The target is the bacterial heme-degrading monooxygenase HmoA: MVLEVADLRAADGGGEAFESTIRHGLDAVLSTSRGFVGYQLRRSVESPDRYLLMIEWASVEDHTVGFRESAAYEQWSAIVRPVFRGAPNVEHFALRASSTSER

The starting design is an 89-residue minibinder: NDPNSPAGREMGRKMAGLIEETREALEEEREELRESGESPQNLADAEEALRLVALAAEANRKKDPEGVHRYLRRVRRLMIAMGMKFLLV

Co-folded model of the target and the binder:
């Protein structure tokens, strides 16, 4: 299990149009890929045009080999590329610690 | 998967945009490589990638998504070999 973190800039400055496009690409294309577990999309409070798209994959290779070699990859790209300003910065992280706060 | 459905036509339009953006990035890289003269291999790869992008565009106009995938996968491999950072999430 790894967390992909894509650091994104919204070409339109961010908001519902950008967020709707990203959700559509995730729901229509990416969510059925082998190894996809789930996602979170978070908007920077300080820089409203900046987002983190966090995708959990069963393995790095499910993302970087399986997904990126598939027809789904260009379909995803075709949907979301027009709303990015520049190229996303993408890294993978392993979970080392976590907690849940109930209040 | 019907390229003539409303969803398939919309995907075709989005794919045309991706192909055009990819072509523009490769053209810019090719021009930079020609001016620098630093890597004959990368220049050859850029030229081949541009040829394949044109084939992908033709396949997309003919509503042949399998052809589009075959050509774009080869373009991606060449872009990686050239060290281009045009890869998406």
């Amino acid at each position: 299990m790894v967390l992909e973190v894509a650091d994104l800039r919204a070409a339109d400055g961010g908001g519902e149009a950008f967020e709707s496009t990203i959700r559509h690409g995730l729901d229509a294309v990416l969510s059925t890929s082998r190894g996809f577990v789930g996602y979170q999309l978070r908007r920077s409070v300080e820089s409203p045009d900046r987002y983190l798209l966090m995708i959990e994959w069963a393995s790095v290779e499910d993302h970087t080999v399986g997904f990126r070699e598939s027809a789904a990859y260009e379909q995803w790209s075709a949907i979301v590329r027009p709303v990015f300003r520049g190229a996303p910065n993408v890294e993978h992280f392993a979970l080392r610690a976590s907690s849940t706060s109930e209040r | 998967n019907d390229p003539n459905s409303p969803a398939g036509r919309e995907m075709g339009r989005k794919m045309a945009g991706l192909i055009e953006e990819t072509r523009e990035a490769l053209e810019e890289e090719r021009e930079e490589l020609r001016e620098s003269g630093e890597s004959p291999q990368n220049l050859a790869d850029a030229e081949e990638a541009l040829r394949l992008v044109a084939l992908a565009a033709e396949a997309n106009r003919k509503k042949d998504p399998e052809g589009v995938h075959r050509y774009l996968r080869r373009v991606r491999r060449l872009m990686i070999a050239m060290g281009m950072k045009f890869l998406l999430v």

The site centres on a largely helical stretch of the target from Arg68 to Arg81, beside a nonpolar patch formed by Ala6, Trp76, Phe84 and Pro88. The binder's first helix lies along target residues Glu74 to Arg81, its third helix faces target residues Arg68 to Glu74, and its C-terminal loop reaches the patch.

All structures and outcomes here come from computation, and none is measured by experiment. Each round makes mutations in the best binder so far, called the parent.

## Round 1

The first variant has phenylalanine in place of Leu18, arginine in place of both Glu31 and Ala44, and methionine in place of Arg76. The result is a large loss of predicted binding.

No reliable bound arrangement emerges. In the parent, binder Arg76 forms a salt bridge with target Glu74 and a hydrogen bond to the backbone of target Arg68. Methionine's side chain can make neither, a plausible cause, though the mutations are not separated. The parent stays.

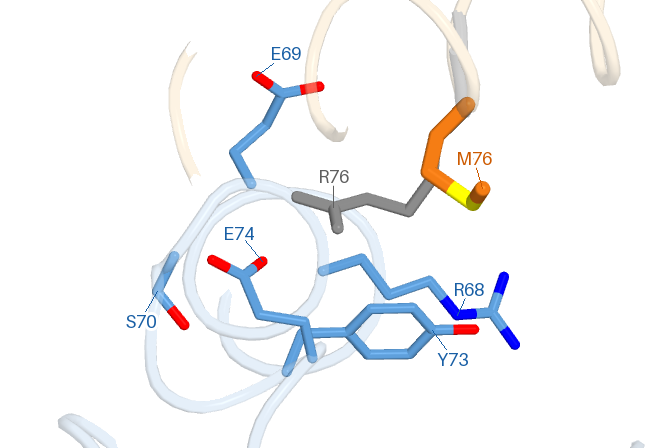
Methionine in place of binder Arg76, overlaid on the parent's pose, with the old side chain gray, the new one orange, and target residues including Arg68 and Glu74 blue. Here and below, any dashes link polar atoms that lie close in one sampled model; the text counts only contacts that most of the models share.

## Round 2

With phenylalanine in place of Lys14, tryptophan in place of Glu21, asparagine in place of Arg77 and methionine in place of Leu87, the binder is predicted to engage the target about as well as the parent does.

Binder Met87 gains packing against target Arg81, Phe84 and Pro88 and a backbone hydrogen bond to target Tyr73. However, the salt bridges to target Glu69, Glu74 and Arg81 disappear. Gains and losses may cancel, and the mutations are not kept.

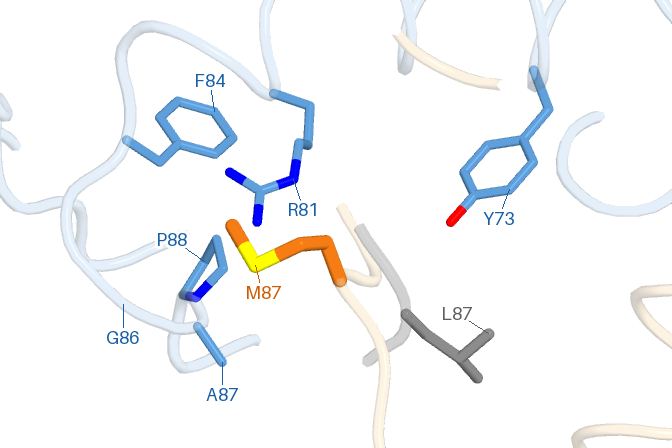
Methionine in place of binder Leu87, with target Tyr73, Arg81, Phe84 and Pro88.

## Round 3

Consider leucine in place of Lys14 and tyrosine in place of Phe86. Relative to the parent, predicted affinity is raised.

Binder Leu14 rests on target Ala78 and Ile79 as the lysine did, and an uncharged side chain probably suits these nonpolar partners better. Binder Tyr86 gives up the phenylalanine's contact with target Arg81 and only grazes target Tyr73. Neither mutation can be credited alone, and both carry forward.

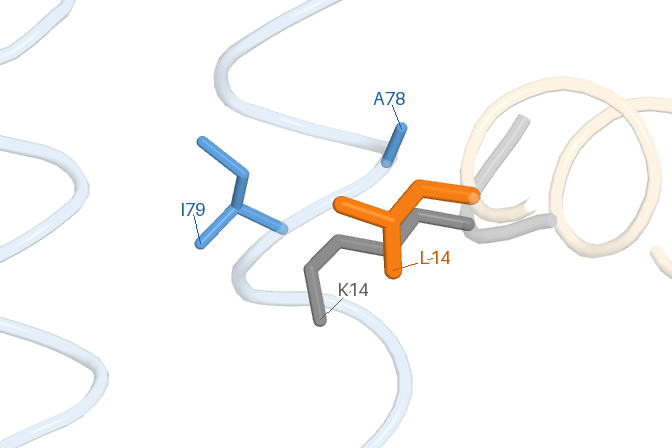
Leucine in place of binder Lys14, with target Ala78 and Ile79.

## Round 4

In the variant with threonine in place of His69, the modelled interaction is greatly weakened.

From the binder's third helix, His69 lies against target Ser70, Ala71 and Glu74 and hydrogen-bonds to that glutamate. Threonine keeps only the Ala71 contact, presumably being too short to span the rest. A new hydrogen bond from binder Arg73 to the backbone of target Glu69 does not compensate, and histidine stays.

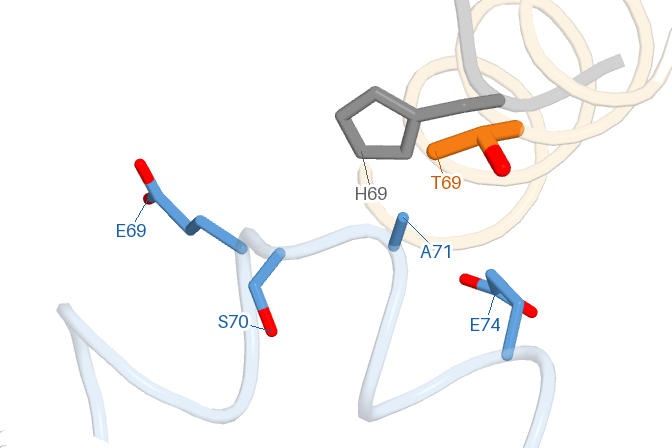
Threonine in place of binder His69, with target Ser70, Ala71 and Glu74.

## Round 5

The mutation here is lysine in place of Leu88: predicted binding worsens sharply.

In the parent, this loop leucine nestles among target Ser77, Val80, Arg81 and Phe84, while its backbone hydrogen-bonds to target Tyr73 and Trp76. The variant cannot be placed with confidence and is dropped. A positive charge is probably costly among nonpolar groups and next to an arginine.

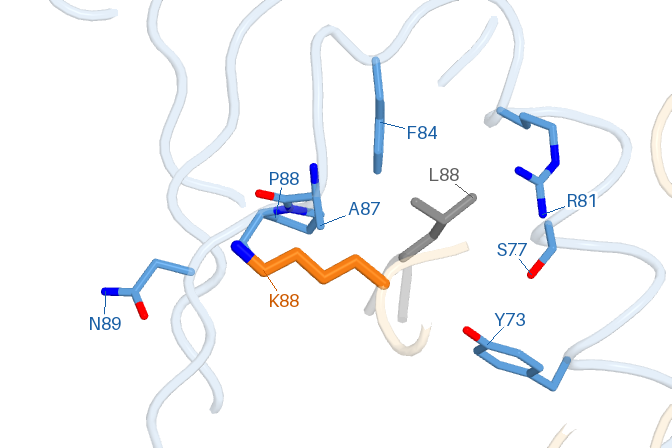
Lysine in place of binder Leu88, overlaid on the parent's pose, with target Ser77, Arg81 and Phe84.

## Round 6

For tryptophan in place of Glu21, the result is a gain in predicted binding over the parent.

This first-helix position loses its salt bridge with target Arg81 but still lies against that residue. An indole ring offers arginine a broad face and possibly a cation–π interaction, which may outweigh an exposed ion pair. Hydrogen bonds also appear from binder Arg76 to the backbone of target Ser70, and from the binder's loop backbone to target Tyr73 and Arg81. Trp21 carries forward.

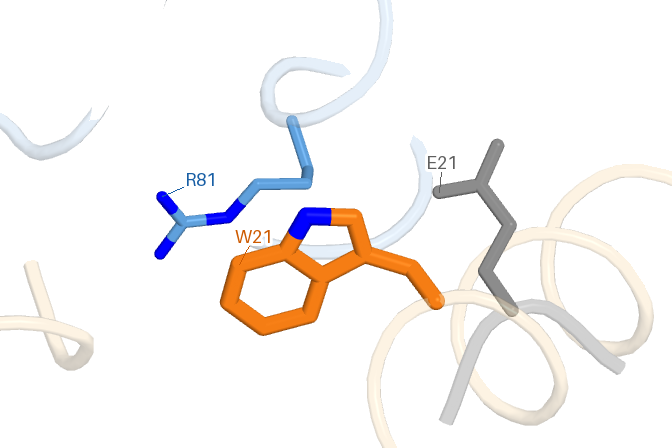
Tryptophan in place of binder Glu21, with target Arg81.

## Round 7

With phenylalanine in place of both Leu18 and Val89, methionine in place of Trp21 and arginine in place of Pro65, the binder is expected to engage the target less well than the parent does.

Binder Phe89 covers more of the nonpolar patch, adding target Ala6, Leu8 and Trp76. Meanwhile, binder Phe18 lacks the leucine's contact with target Glu74, and binder Met21 meets target Arg81 without an aromatic ring. The cause is not isolated, and the parent stays.

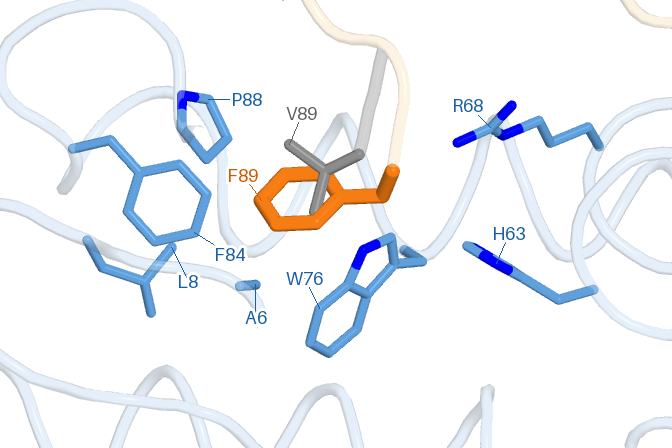
Phenylalanine in place of binder Val89, with target Ala6, Leu8, Trp76, Phe84 and Pro88.

## Round 8

Consider proline in place of Leu18. Computed affinity falls far below the parent's.

The leucine sits on target Glu74, Ser77 and Ala78, whereas proline only brushes the last two. Binder Met11 and Leu14 also lose target Ile79, and binder Met15 loses target Gln75. Proline lacks the amide hydrogen a helix relies on, so these wider losses suggest a distorted first helix. The mutation is discarded.

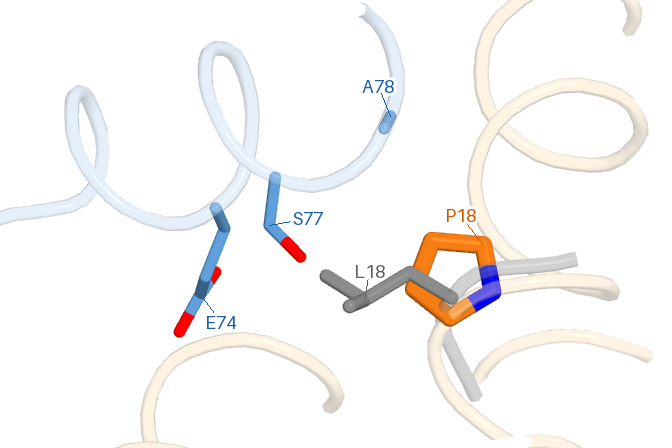
Proline in place of binder Leu18, with target Glu74, Ser77 and Ala78.

## Round 9

In the variant with lysine in place of Leu18, asparagine in place of His69 and glutamine in place of both Arg76 and Val89, the predicted interaction is severely weakened.

No dependable complex is found. Binder Leu18, His69 and Arg76 all meet target Glu74 in the parent, so the mutations probably dismantle that cluster, while binder Gln89 brings a polar group to the nonpolar patch. None is kept.

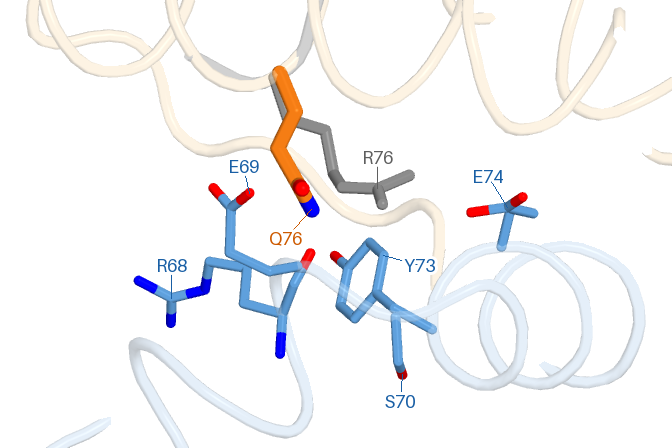
Glutamine in place of binder Arg76, overlaid on the parent's pose, with target Arg68, Ser70 and Glu74.

## Round 10

This round concerns lysine in place of Arg76: predicted binding holds at about the parent's level.

Lysine preserves the salt bridge with target Glu74 and the hydrogen bonds to the backbone of target Arg68 and Ser70. The position therefore seems to need a long, positively charged donor, which either residue supplies. With no clear gain, the parent keeps arginine.

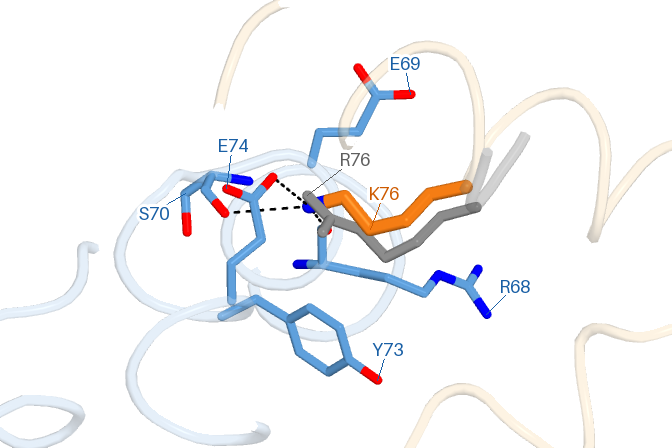
Lysine in place of binder Arg76, with target Arg68, Ser70, Tyr73 and Glu74.

## Round 11

For lysine in place of Leu87, the result is a loss of predicted binding relative to the parent.

The backbone hydrogen bond from this loop position to target Arg81 disappears, and the lysine scarcely reaches target Ala87. Repulsion from the arginine may shift the loop, which would fit the tolerance of uncharged methionine here in round 2. Leucine stays.

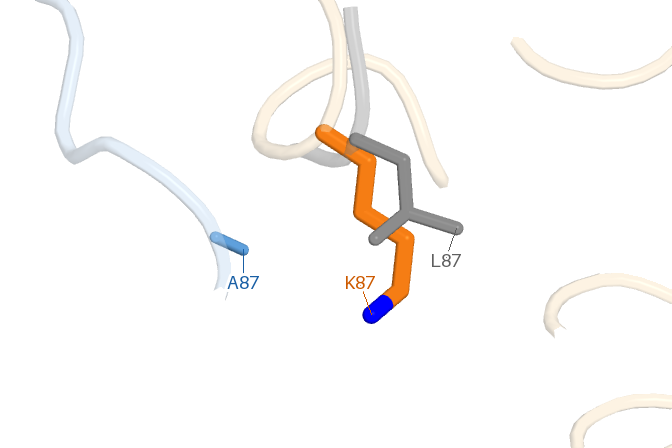
Lysine in place of binder Leu87, with target Ala87.

## Round 12

With glutamate in place of Trp21 and glycine in place of Arg76, modelled engagement of the target is far worse than the parent's.

The binder finds no convincing position. Glu21 merely restores the residue that faced target Arg81 in earlier parents, which points to Gly76 as the main cause. Glycine removes the side chain that pairs with target Glu74 and may also loosen the third helix. Both mutations are dropped.

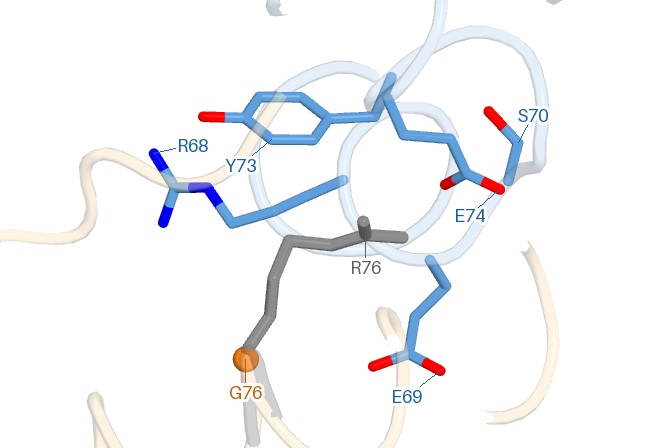
Glycine in place of binder Arg76, overlaid on the parent's pose, with target Arg68, Tyr73 and Glu74.

## Round 13

Consider alanine in place of Leu18, methionine in place of Arg73, lysine in place of Ile80 and asparagine in place of Lys85. Predicted affinity is lowered.

Binder Ala18 hardly reaches target Ser77 and Ala78, and binder Lys80 has no lasting partner. The loop gains backbone hydrogen bonds, from binder Asn85 to target Arg68 and from binder Tyr86 to target Val90. Thinner contact along the helices may outweigh these additions, and the parent stays.

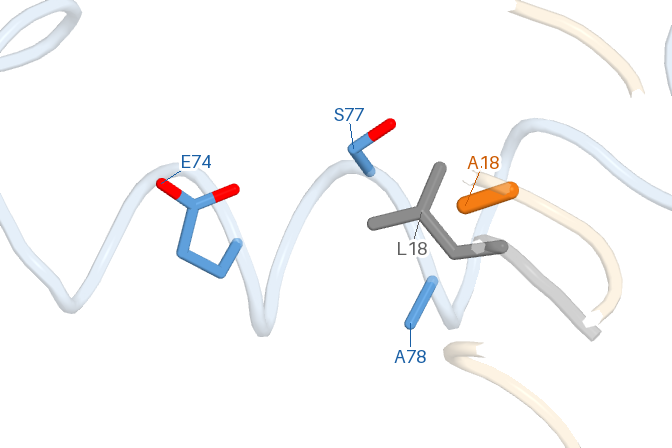
Alanine in place of binder Leu18, with target Glu74, Ser77 and Ala78.

## Round 14

In the variant with glycine in place of Arg76 and arginine in place of Val89, the computed interaction is much weaker.

The bound geometry is too uncertain to interpret. Glycine again removes the salt bridge to target Glu74, while arginine brings a charge to where valine meets target Phe84 and Pro88. Given round 12, glycine alone could explain the result. Neither mutation is kept.

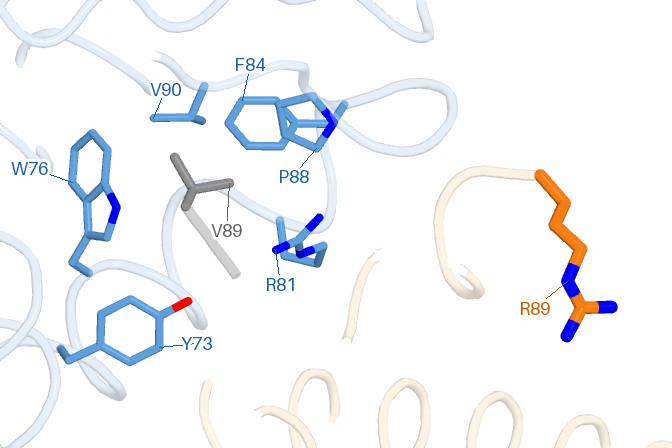
Arginine in place of binder Val89, overlaid on the parent's pose, with target Trp76, Phe84 and Pro88.

## Round 15

Here the mutations are serine in place of Met11, asparagine in place of Val68 and lysine in place of both His69 and Arg76: predicted binding worsens greatly.

No trustworthy placement results. Binder Lys76 is tolerated alone, so suspicion falls on the others. Serine is probably too small to replace methionine against target Gln75 and Ile79, and a flexible lysine may not reproduce the histidine's fit at target Glu74. The parent is unchanged.

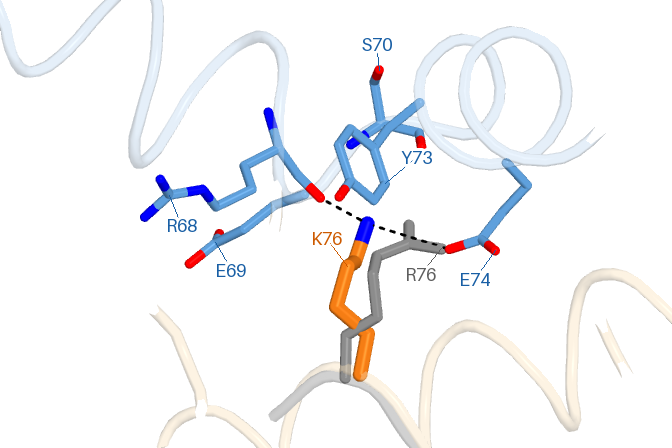
Lysine in place of binder Arg76, with target Arg68, Glu69 and Glu74.

## Round 16

For arginine in place of His69, the result is a large loss of predicted binding.

Arginine still touches target Ala71 and Glu74, but it loses the histidine's hydrogen bonds to both, along with the contact with target Ser70. Positive charge near the glutamate is apparently not enough. As the smaller threonine also fares badly, the ring's shape and bonding geometry seem to matter. Histidine stays.

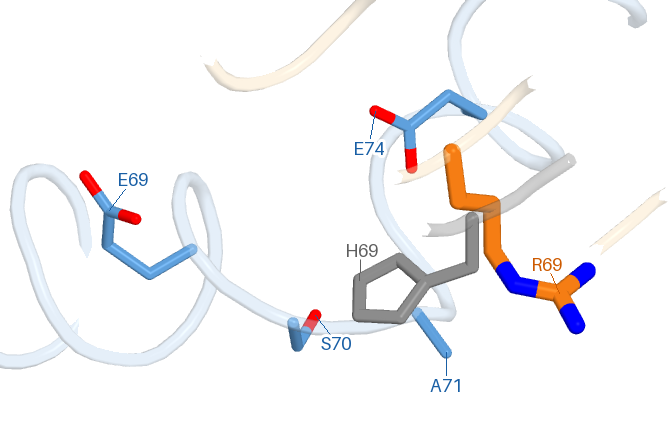
Arginine in place of binder His69, with target Ser70, Ala71 and Glu74.

## Round 17

With phenylalanine in place of Leu18, lysine in place of Arg76, glutamate in place of Ile80 and glycine in place of Lys85, the binder is predicted to engage the target better than the parent does.

The parent's Ile80 and Lys85 only skim target Arg68. Now binder Glu80 forms a salt bridge with it, and binder Gly85 hydrogen-bonds to it through the backbone. Adding an acid and removing a base plausibly suits that arginine. Binder Lys76 keeps the bridge to target Glu74 and adds contact with target Glu69, while binder Phe18 retains the leucine's partners. All four mutations carry forward, their individual shares unresolved.

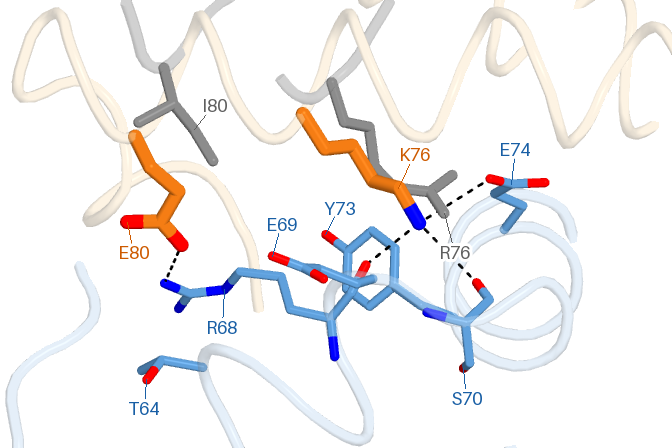
Lysine in place of binder Arg76 and glutamate in place of binder Ile80, with target Arg68, Glu69 and Glu74.

## Round 18

Consider valine in place of Met15, lysine in place of Trp21, isoleucine in place of Tyr86 and phenylalanine in place of Val89. Expected affinity is sharply lowered.

The variant yields no well-defined complex. Binder Lys21 would face the like charge of target Arg81, and binder Phe89 may crowd a loop already fitted against target Ala6, Phe84, Pro88 and Val90. Neither explanation is tested separately, and the parent stays.

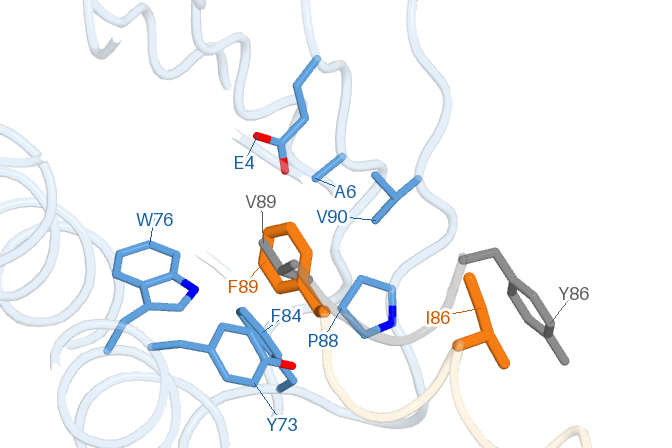
Phenylalanine in place of binder Val89 and isoleucine in place of binder Tyr86, overlaid on the parent's pose, with target Ala6, Phe84, Pro88 and Val90.

## Round 19

In the variant with arginine in place of Met15 and valine in place of Leu72, the modelled interaction is greatly weakened.

Binder Val72 still touches target Glu74, but binder Arg15 loses the methionine's contact with it and only grazes target Ala78. Binder Met11 and Phe18 also come away from target Ile79 and Glu74, respectively. The first helix appears less well seated, though either mutation could contribute. Neither is kept.

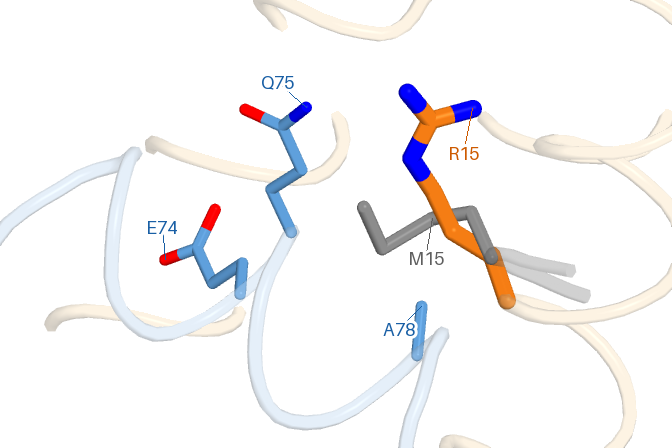
Arginine in place of binder Met15, with target Glu74, Gln75 and Ala78.

## The resulting design

The best design overall comes from round 17: NDPNSPAGREMGRLMAGFIEWTREALEEEREELRESGESPQNLADAEEALRLVALAAEANRKKDPEGVHRYLRRVKRLMEAMGMGYLLV

It differs from the start by carrying Leu14, Phe18, Trp21, Lys76, Glu80, Gly85 and Tyr86. Its predicted binding is far better, and its interface is modelled with confidence.

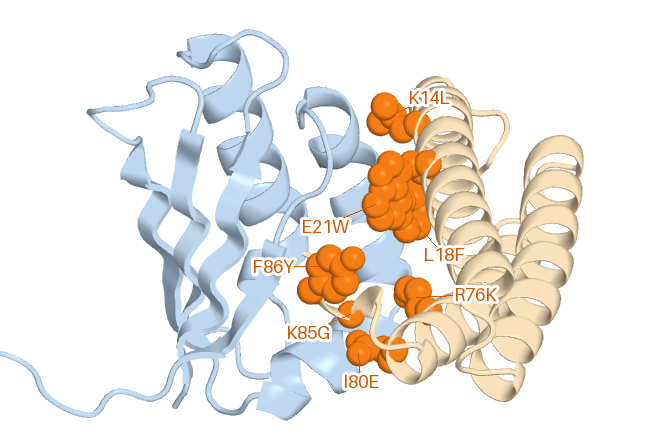
The whole final complex, with the target pale blue, the binder pale orange, and side chains that differ from the start as orange spheres.

## What the target wants

The predictions favor a binder that surrounds target Glu74. Binder His69 hydrogen-bonds to it, lysine or arginine at position 76 pairs with its charge, and binder Met15, Phe18 and Leu72 pack around it. Nearby, the best design matches charges, with binder Glu80 against target Arg68 and binder Arg73 and Arg77 against target Glu69.

Along the binder's first helix, the predictions favor sizeable nonpolar side chains at positions 11, 14, 15 and 18, and tryptophan at 21 against target Arg81. In the loop, they favor uncharged residues at 87 to 89, with Val89 on the nonpolar patch and the backbone available for hydrogen bonds.

The predictions argue against replacing binder His69, removing the positive charge at 76, putting proline at 18, or placing lysine at 87 or 88. Alanine at 18 and positive charges at 15, 21 or 89 also look unfavorable, though these appear only alongside other mutations.